# Antibody Fv variants against a YCII-related domain-containing protein

## Sequences and site

The target, a YCII-related domain-containing protein from Cupriavidus, had the sequence: MPTVIRAYFRTGIAAARLQHRPDHIRHIAAHLPEIVCAGALCDEAQAPRGLFLAVQGDSAQARALIESDPYHRAGLFERVETEPFLQFVPHANPRLLDEELERALQSAAAAAT

The starting binder was the antibody Fv: VH: QVQLQESGPGLVKPSETLSLTCTVSGFSSDNYQIHWVRQAPGKGLEWLGVIVGLSITEYNTPFTSRLTISVDTSKNQFSLKLSSVTAADTAVYYCARYGRNNKIHWGQGTLVTVSS VL: EIVLTQSPDFQSVTPKEKVTITCRASQSVSTFLHWYQQKPDQSPKLLIKHASTLASGIPSRFSGSGSGTDFTLTINSLEAEDAATYYCQQMKEFPVTFGQGTKLEIK

Predicted starting complex, target first:
Amino acid sequence: MPTVIRAYFRTGIAAARLQHRPDHIRHIAAHLPEIVCAGALCDEAQAPRGLFLAVQGDSAQARALIESDPYHRAGLFERVETEPFLQFVPHANPRLLDEELERALQSAAAAAT
Amino acid sequence: QVQLQESGPGLVKPSETLSLTCTVSGFSSDNYQIHWVRQAPGKGLEWLGVIVGLSITEYNTPFTSRLTISVDTSKNQFSLKLSSVTAADTAVYYCARYGRNNKIHWGQGTLVTVSS
Amino acid sequence: EIVLTQSPDFQSVTPKEKVTITCRASQSVSTFLHWYQQKPDQSPKLLIKHASTLASGIPSRFSGSGSGTDFTLTINSLEAEDAATYYCQQMKEFPVTFGQGTKLEIK
């Protein structure tokens, strides 16, 4: 089961973020096998305000990955949140949505009684 | 299914350049890493380097001056070039793909002998 | 560079015995450590990923444990087909490194 990471930047760190960005990208490259997806969280002006990652493994593995990130080691995040993630799409099982719909229909019928 | 096959000359003369190709089949649109690893006869595994995506490369420290890893994406072919070889470079050379969800696929390996 | 040191280098074992192989890292690799099995004239085969997760298709007699600097591969009931050389590999950072290997033979 993957884990979602949301890491939010402190204010006033734009120069520090750019300084550490090459090493941050190398960190991402080193861990691509563990990453389901990743990107920057942005405000309405498309300025970066944080990172989003979905990574393979539990909360401890996800924390190990983000704590090794050069941004984290430089103290650029004000908050890091992790949550378990049931991935439905995309998924290696091509019938997952069919199976989940079957279960949902059964549960809905049971709840109506 | 992802498959990897190393190819190149089995014999290389000292001081020349060892040149190998790793051909990847079975689809590879994911972000992935292609690693090169070698094993001298009777010895352990030695990591040589990696290419990530199109051009992010990292080399093991002893090889930084002699090793080039590259890719031809139109052919799904990855190349290793090791210059100025000696008998110490005699080994089985492997390529390995580290893909999504830590799915790791190894080639069969190819023996390269450095001899005059 | 992170050096991985395995122990023992060699072990001769009787079928059905429990076998323990250790890997010690020169600095923390967190849980970014893999274990491989290699039989003669074959490519390495992944056994354990991220210190403790069994790879697909690997028998449950194999297990891994540890984090940080000290890691263990365990074979709970050795079978004849487990005669091989075993390597640990760290994937925390580049350059990637392997342990020197542990050869298991059947008595």
């Amino acid at each position: 089961m993957p884990t979602v990471i949301r890491a939010y930047f402190r204010t006033g760190i734009a120069a520090a973020r750019l300084q550490h960005r090459p090493d941050h990208i190398r960190h991402i490259a080193a861990h691509l096998p563990e990453i389901v997806c990743a990107g920057a969280l942005c405000d309405e002006a498309q300025a970066p305000r944080g990172l989003f990652l979905a990574v393979q493994g539990d909360s401890a593995q996800a924390r190990a990955l983000i704590e090794s990130d050069p941004y984290h080691r430089a103290g650029l995040f004000e908050r890091v949140e992790t949550e378990p993630f049931l991935q439905f799409v995309p998924h290696a099982n091509p019938r997952l949505l069919d199976e989940e719909l079957e279960r949902a229909l059964q549960s809905a019928a049971a709840a109506a009684t | 299914q992802v498959q990897l096959q190393e190819s190149g000359p089995g014999l290389v003369k000292p001081s020349e350049t060892l040149s190998l190709t790793c051909t990847v089949s079975g689809f590879s649109s994911d972000n992935y890493q292609i690693h090169w690893v070698r094993q001298a006869p009777g010895k352990g595994l030695e990591w040589l380097g990696v290419i990530v995506g199109l051009s992010i490369t990292e080399y093991n420290t002893p090889f930084t001056s002699r090793l080039t890893i590259s890719v031809d994406t139109s052919k799904n072919q990855f190349s290793l070039k090791l210059s100025s070889v000696t008998a110490a470079d005699t080994a089985v050379y492997y390529c390995a793909r580290y893909g999504r969800n830590n799915k790791i696929h190894w080639g069969q390996g190819t023996l390269v002998t450095v001899s005059s | 560079e992170i050096v991985l040191t395995q122990s023992p280098d060699f072990q001769s074992v009787t079928p059905k015995e429990k076998v323990t192989i250790t890997c010690r890292a020169s600095q923390s690799v967190s849980t970014f450590l893999h274990w491989y099995q290699q039989k003669p004239d074959q490519s390495p085969k992944l056994l354990i990923k991220h210190a403790s997760t069994l790879a697909s298709g690997i028998p449950s007699r194999f297990s891994g444990s540890g984090s940080g600097t000290d890691f263990t591969l365990t074979i709970n009931s050795l079978e004849a087909e487990d005669a091989a050389t075993y390597y640990c590999q760290q994937m925390k950072e580049f350059p990637v490194t392997f342990g020197q290997g542990t050869k298991l033979e059947i008595k």

All structures and binding outcomes described here were computed, and none was measured experimentally. Residues are numbered sequentially along each chain, without an antibody numbering scheme. Binder residues are marked heavy-chain or light-chain.

The site comprised a helical stretch of the target around A29 to E34, a second around A64 and L65, and the loop residue Q56. In the starting complex, heavy-chain Q33 and N101 and light-chain K92 hydrogen-bonded to the first stretch, as did light-chain H50, at target E34. Heavy-chain V52 and light-chain F32 and F94 supplied nonpolar contacts.

Each variant was built on and compared with the reference, meaning the best design up to that point. Only a predicted improvement replaced the reference.

## Light-chain K92L

Light-chain K92, in CDR-L3, formed a backbone hydrogen bond to target H31. Variant K92L was predicted to be roughly affinity-preserving and was not carried forward. Leucine made the same bond, which suggested that this main-chain interaction depended little on the side chain.

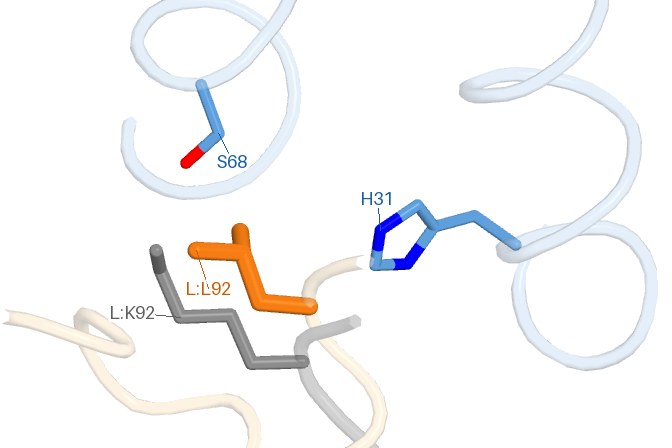
Light-chain K92L, with the old side chain in gray, the new one in orange, and target H31 and S68 in blue. Dashes in these pictures mark polar contacts in a single prediction; a bond that most other predictions lack is treated as absent in the text.

## Light-chain S30I

Light-chain S30, in CDR-L1, only grazed target A64. The binder with S30I was expected to bind about as avidly as the reference, which was retained. Isoleucine packed against A64, while light-chain F32 lost that contact and gained one with target E34. The mutation may have redistributed packing without adding much.

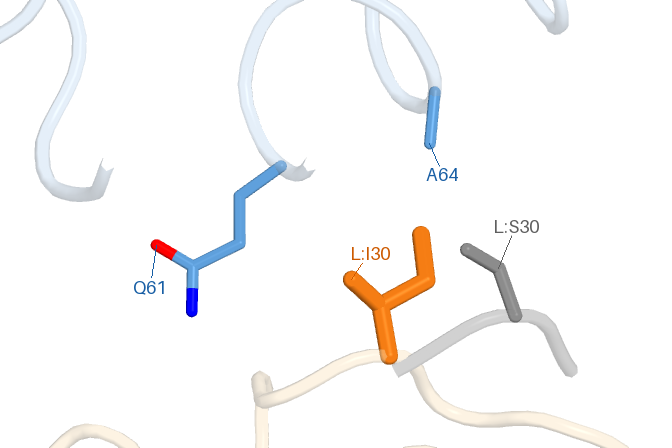
Light-chain S30I beside target Q61 and A64.

## Light-chain F32G

Light-chain F32, in CDR-L1, lay against target H31, A64 and L65. With F32G, predicted affinity fell sharply, and the mutation was discarded. The complex could not be modelled reliably, so no new contacts could be assigned. Glycine has no side chain to replace a ring that spanned both helical stretches, and losing this bridge was the likely cause.

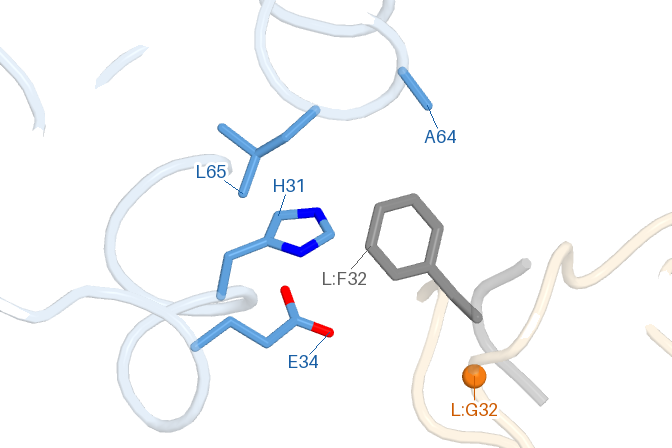
Light-chain F32G with target H31, E34, A64 and L65.

## Light-chain F94I

Light-chain F94, in CDR-L3, rested on target A30. Variant F94I gave a large predicted affinity loss and was set aside. No dependable binding geometry emerged. Alanine is small and leaves the helix surface accessible, and a flat ring may cover such a patch better than the shorter, β-branched isoleucine.

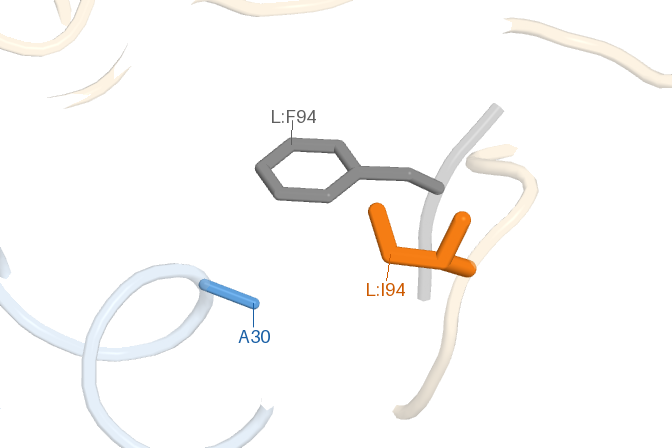
Light-chain F94I next to target A30.

## Heavy-chain Y98L

Heavy-chain Y98, in CDR-H3, made marginal contact with target P33. For the Y98L variant, predicted binding persisted essentially unchanged, and tyrosine was kept. Leucine sat more firmly against the proline, but this extra nonpolar contact apparently brought no net benefit.

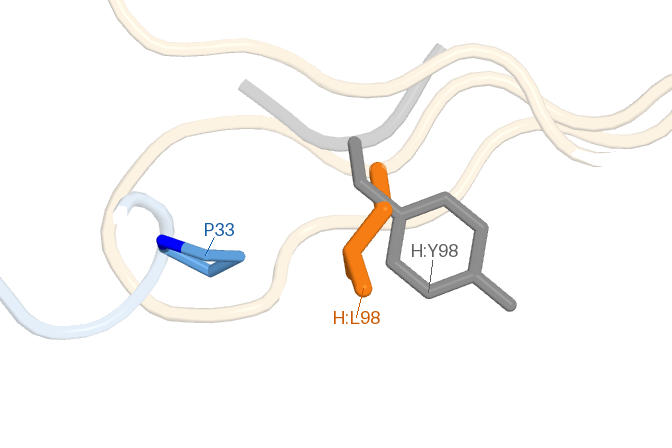
Heavy-chain Y98L next to target P33.

## Heavy-chain E58S

Heavy-chain E58, in CDR-H2, lay just within reach of target R26. Variant E58S was predicted to be approximately affinity-preserving and was not adopted. Serine had no consistent contact with the target, and light-chain F32 picked up one with target E34. In this reference, the glutamate probably engaged the arginine too loosely for its removal to matter.

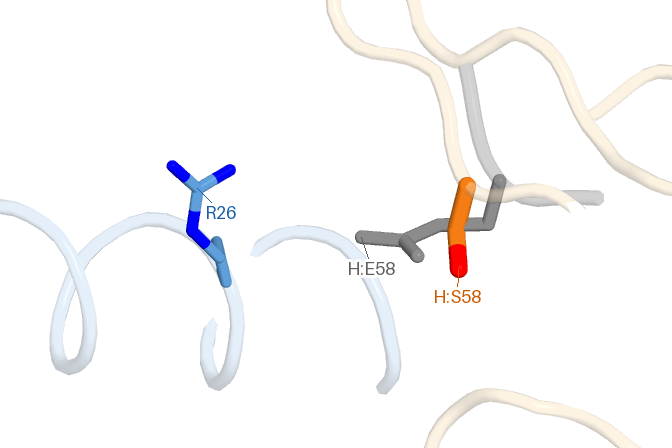
Heavy-chain E58S beside target R26.

## Heavy-chain V52I/G99D

Heavy-chain V52, in CDR-H2, packed against target A29 and L32, while heavy-chain G99, in CDR-H3, brushed target P33. The binder with V52I/G99D was expected to bind far less avidly than the reference, and neither mutation was kept. It could not be placed on the target with confidence. Isoleucine may have crowded an existing contact, or aspartate may have added charge and bulk where the loop needed glycine. The two effects could not be separated.

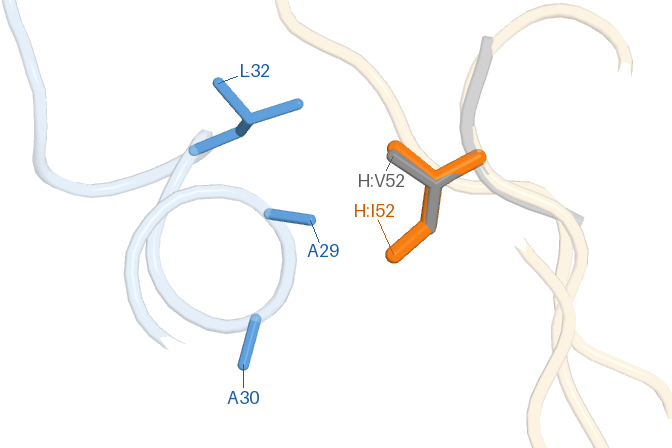
Heavy-chain V52I with target A29, A30 and L32.

## Light-chain F94L

This variant placed leucine at light-chain position 94, where phenylalanine covered target A30. With F94L, predicted affinity dropped steeply, and the reference stood. The modelling gave no trustworthy arrangement of the complex. Because leucine fared as poorly as isoleucine, β-branching alone was an unlikely explanation, and the reach or flatness of the ring seemed to matter.

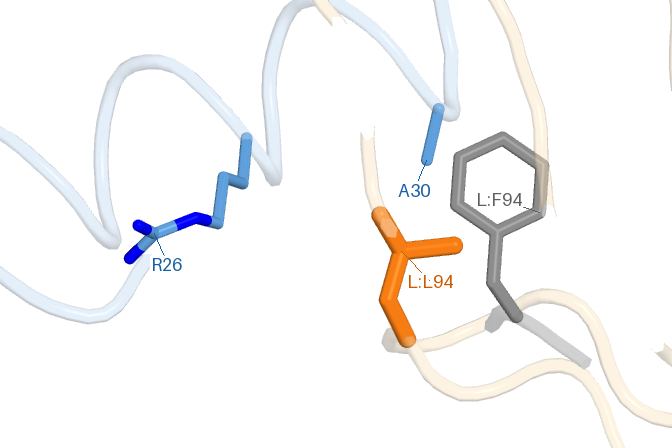
Light-chain F94L with target R26 and A30.

## Heavy-chain N101M / light-chain H50Q

Heavy-chain N101, in CDR-H3, shared a backbone-to-backbone hydrogen bond with target P33 and leaned on Q56. Light-chain H50, in CDR-L2, packed against target E34 and hydrogen-bonded to it. Variant N101M/H50Q came out near parity in predicted affinity and was not carried forward.

Methionine preserved the contacts of the asparagine, whereas glutamine still touched E34 but lost the hydrogen bond. Elsewhere, heavy-chain T57 gained a backbone hydrogen bond to target R26, and light-chain T31 gained packing and a hydrogen bond with target Q61. These gains may have offset the loss.

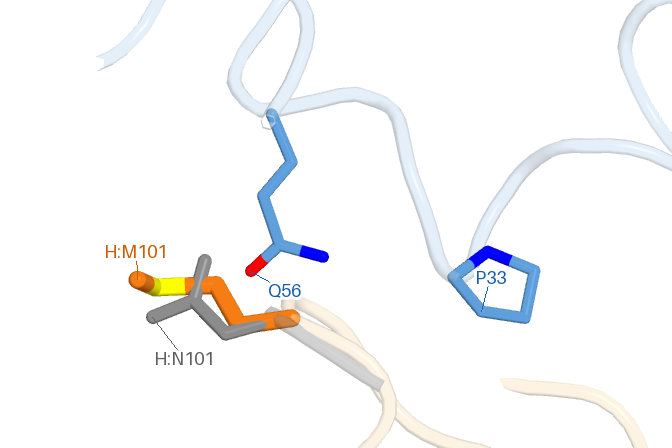
Heavy-chain N101M with target P33 and Q56.

## Light-chain T31I

Light-chain T31, in CDR-L1, had no stable contact with the target in the reference. For the T31I variant, predicted binding improved, and it became the new reference. Isoleucine packed against target Q61 and A64, and heavy-chain E58 also settled against target R26. The larger, nonpolar side chain probably suited the methyl group of A64 and the aliphatic part of Q61, extending the patch beside light-chain F32.

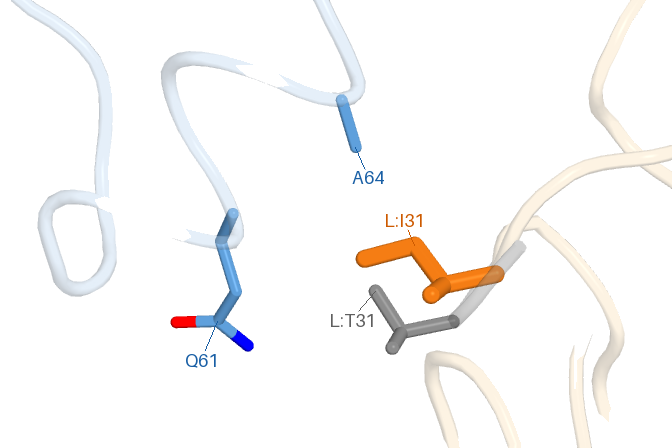
Light-chain T31I beside target Q61 and A64.

## Heavy-chain N102Y

Heavy-chain N102, in CDR-H3, only skimmed target P33 and E34. Variant N102Y was predicted to be affinity-enhancing, and the mutation joined light-chain T31I in the reference. Tyrosine packed against both target residues. Aromatic rings pair well with proline, and this one likely filled space that the short asparagine had left open.

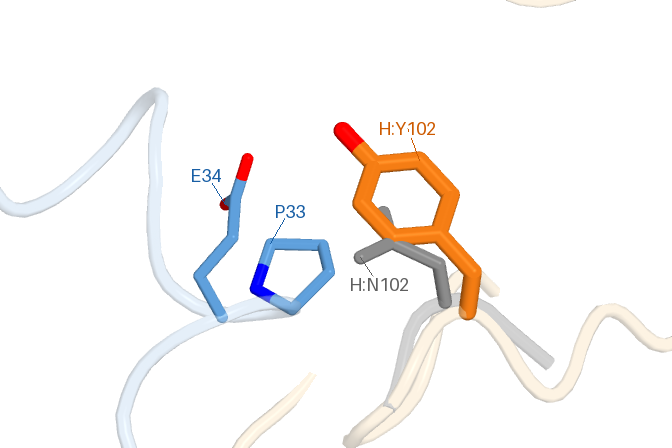
Heavy-chain N102Y with target P33 and E34.

## Heavy-chain I34Y/I56M

Heavy-chain I34, in CDR-H1, made no sustained target contact, and heavy-chain I56, in CDR-H2, lightly touched target I25 and A29. The binder with I34Y/I56M was expected to bind more avidly than the reference, and both mutations were carried forward.

Methionine lay across target I25, R26 and A29, while heavy-chain V52 lost its contact with A29. The new tyrosine did not engage the target. A long, flexible methionine following the helix surface was a plausible source of the gain, but neither mutation was tested alone, and the tyrosine could have acted indirectly.

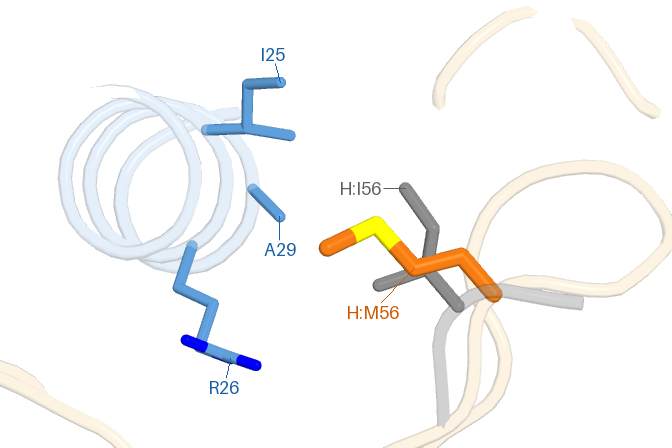
Heavy-chain I56M with target I25, R26 and A29.

## Light-chain F32S

Light-chain F32 now contacted target H31, E34, A64 and L65. With F32S, predicted affinity fell, and phenylalanine was retained. Serine kept only a glancing contact with H31, and the hydrogen bond from light-chain H50 to target E34 disappeared. As with glycine, a small residue apparently could not fill the space between the helical stretches.

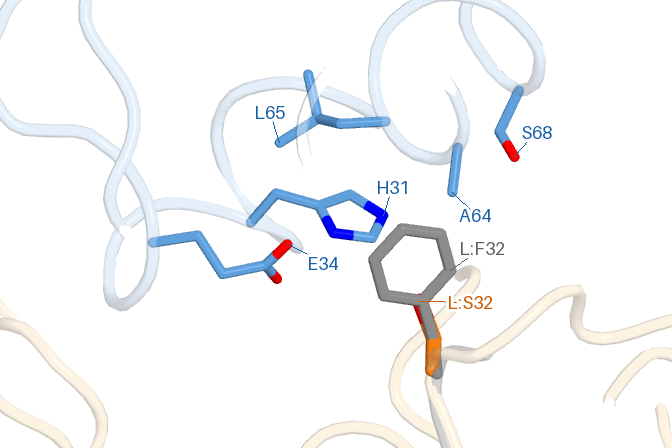
Light-chain F32S with target H31, E34, A64, L65 and S68.

## Heavy-chain Y102N

Heavy-chain Y102, which covered target P33 and E34, was returned to asparagine. Variant Y102N gave a predicted affinity loss and was not kept. Asparagine touched P33 and formed a backbone-to-backbone hydrogen bond with it, but neither it nor light-chain F32 packed against E34. The comparison thus favored tyrosine in both backgrounds, possibly because of its broader coverage.

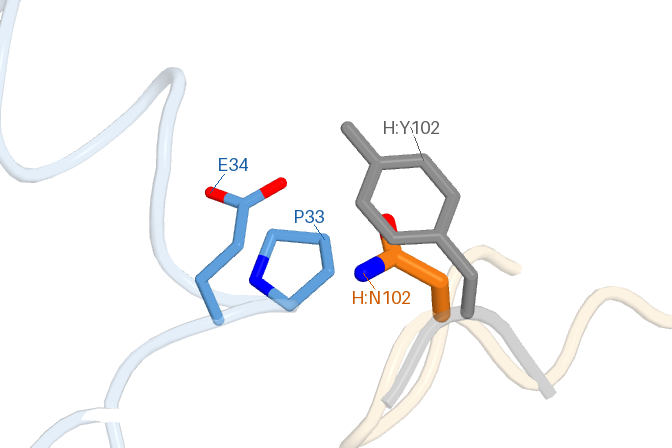
Heavy-chain Y102N with target P33 and E34.

## Heavy-chain Q33F/Y102F

Heavy-chain Q33, in CDR-H1, hydrogen-bonded to the backbone of target A29 and A30 and touched P33. Heavy-chain Y102 lay against target P33 and E34. For the Q33F/Y102F variant, predicted binding deteriorated, and the reference was unchanged.

Heavy-chain F33 packed against target A29, L32 and P33, but its ring could not supply the hydrogen bonds of the amide. Heavy-chain F102 stayed on P33 and added a main-chain hydrogen bond to it, while both it and light-chain F32 lost their packing with E34. Removal of the amide, the tyrosine hydroxyl or both could have caused the decline.

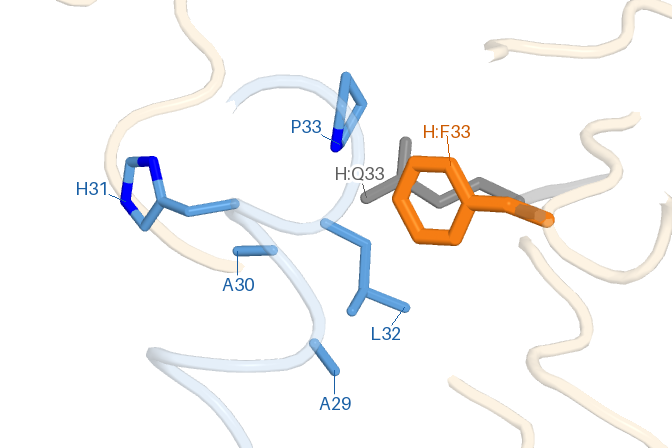
Heavy-chain Q33F with target A29, A30, H31, L32 and P33.

## Heavy-chain Y102K / light-chain F94L

In the reference, heavy-chain Y102 contacted target P33 and E34, and light-chain F94 contacted target A29 and A30. Variant Y102K/F94L was predicted to be strongly affinity-lowering and was discarded.

Lysine retained only E34, and leucine only A30. Heavy-chain N101 lost its backbone bond to target P33, heavy-chain E58 its packing with R26, and light-chain F32 its packing with E34. A new hydrogen bond from heavy-chain N31 to the backbone of target I35 evidently did not compensate. The earlier result for F94L alone suggested that it could explain much of the loss, leaving the effect of lysine uncertain.

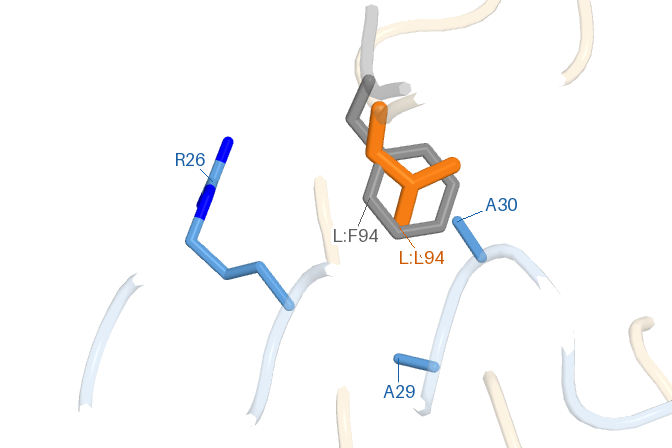
Light-chain F94L with target R26, A29 and A30.

## Heavy-chain E58Q / light-chain E93Y

Heavy-chain E58 by now packed against target R26 and formed a salt bridge with it. Light-chain E93, in CDR-L3, made slight contact with target A30. The binder with E58Q/E93Y was expected to bind less avidly than the reference, and neither mutation was adopted.

Glutamine scarcely reached R26, and heavy-chain M56 lost its packing with target I25 and R26. The tyrosine hydrogen-bonded to target R73, and heavy-chain V52 regained A29. Loss of the salt bridge was a plausible cause, consistent with E58S having been tolerated when the contact was still marginal, although a cost from E93Y could not be excluded.

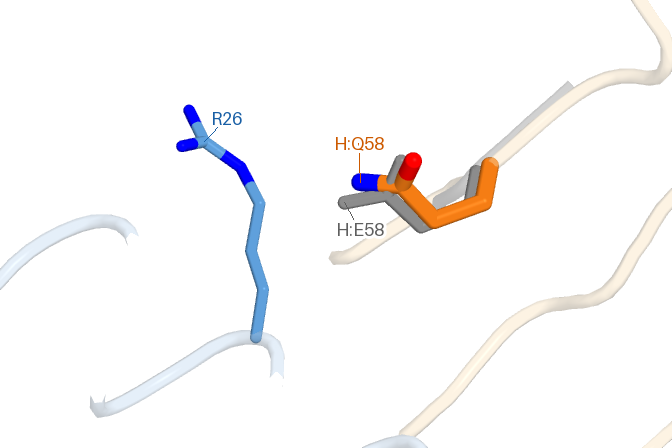
Heavy-chain E58Q beside target R26.

## Light-chain T31I with heavy-chain I34Y/I56M/N102Y

The best design overall carried these four mutations: VH: QVQLQESGPGLVKPSETLSLTCTVSGFSSDNYQYHWVRQAPGKGLEWLGVIVGLSMTEYNTPFTSRLTISVDTSKNQFSLKLSSVTAADTAVYYCARYGRNYKIHWGQGTLVTVSS VL: EIVLTQSPDFQSVTPKEKVTITCRASQSVSIFLHWYQQKPDQSPKLLIKHASTLASGIPSRFSGSGSGTDFTLTINSLEAEDAATYYCQQMKEFPVTFGQGTKLEIK

It was predicted to bind far better than the starting Fv, and its interface was modelled with confidence.

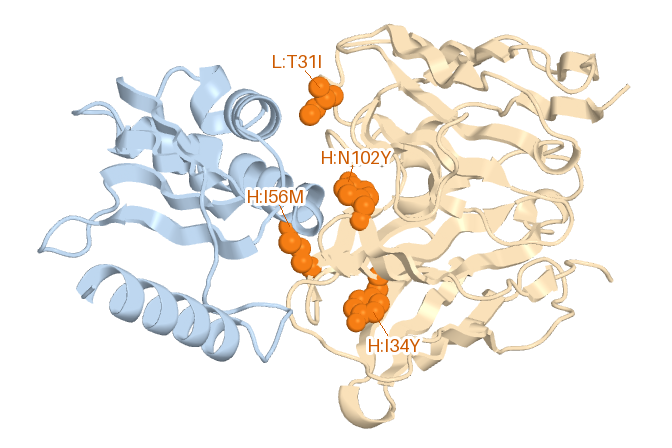
The whole final complex, with the target in pale blue, the binder in pale orange, and the side chains that differ from the start as orange spheres.

## What the predictions favored

The predictions favored aromatic side chains at three positions: light-chain F32 between the helical stretches, light-chain F94 over target A29 and A30, and heavy-chain Y102 over target P33 and E34. Nonpolar packing extended this core through light-chain I31 on target Q61 and A64, and through heavy-chain M56 on target I25, R26 and A29, although the methionine was introduced only together with heavy-chain Y34.

The favored polar contacts included the amide of heavy-chain Q33 against the target backbone and the acidic heavy-chain E58 opposite target R26, with the evidence for each coming from paired mutations. Backbone hydrogen bonds at heavy-chain 101 and light-chain 92 survived the side-chain changes tried there.

The predictions argued against small residues at light-chain 32, leucine or isoleucine at light-chain 94, asparagine at heavy-chain 102, and the heavy-chain V52I/G99D pair. An added contact did not by itself ensure a predicted gain, and the best-ranked designs widened the packing while keeping the rings of light-chain F32 and F94 and the hydrogen bonds to the target backbone.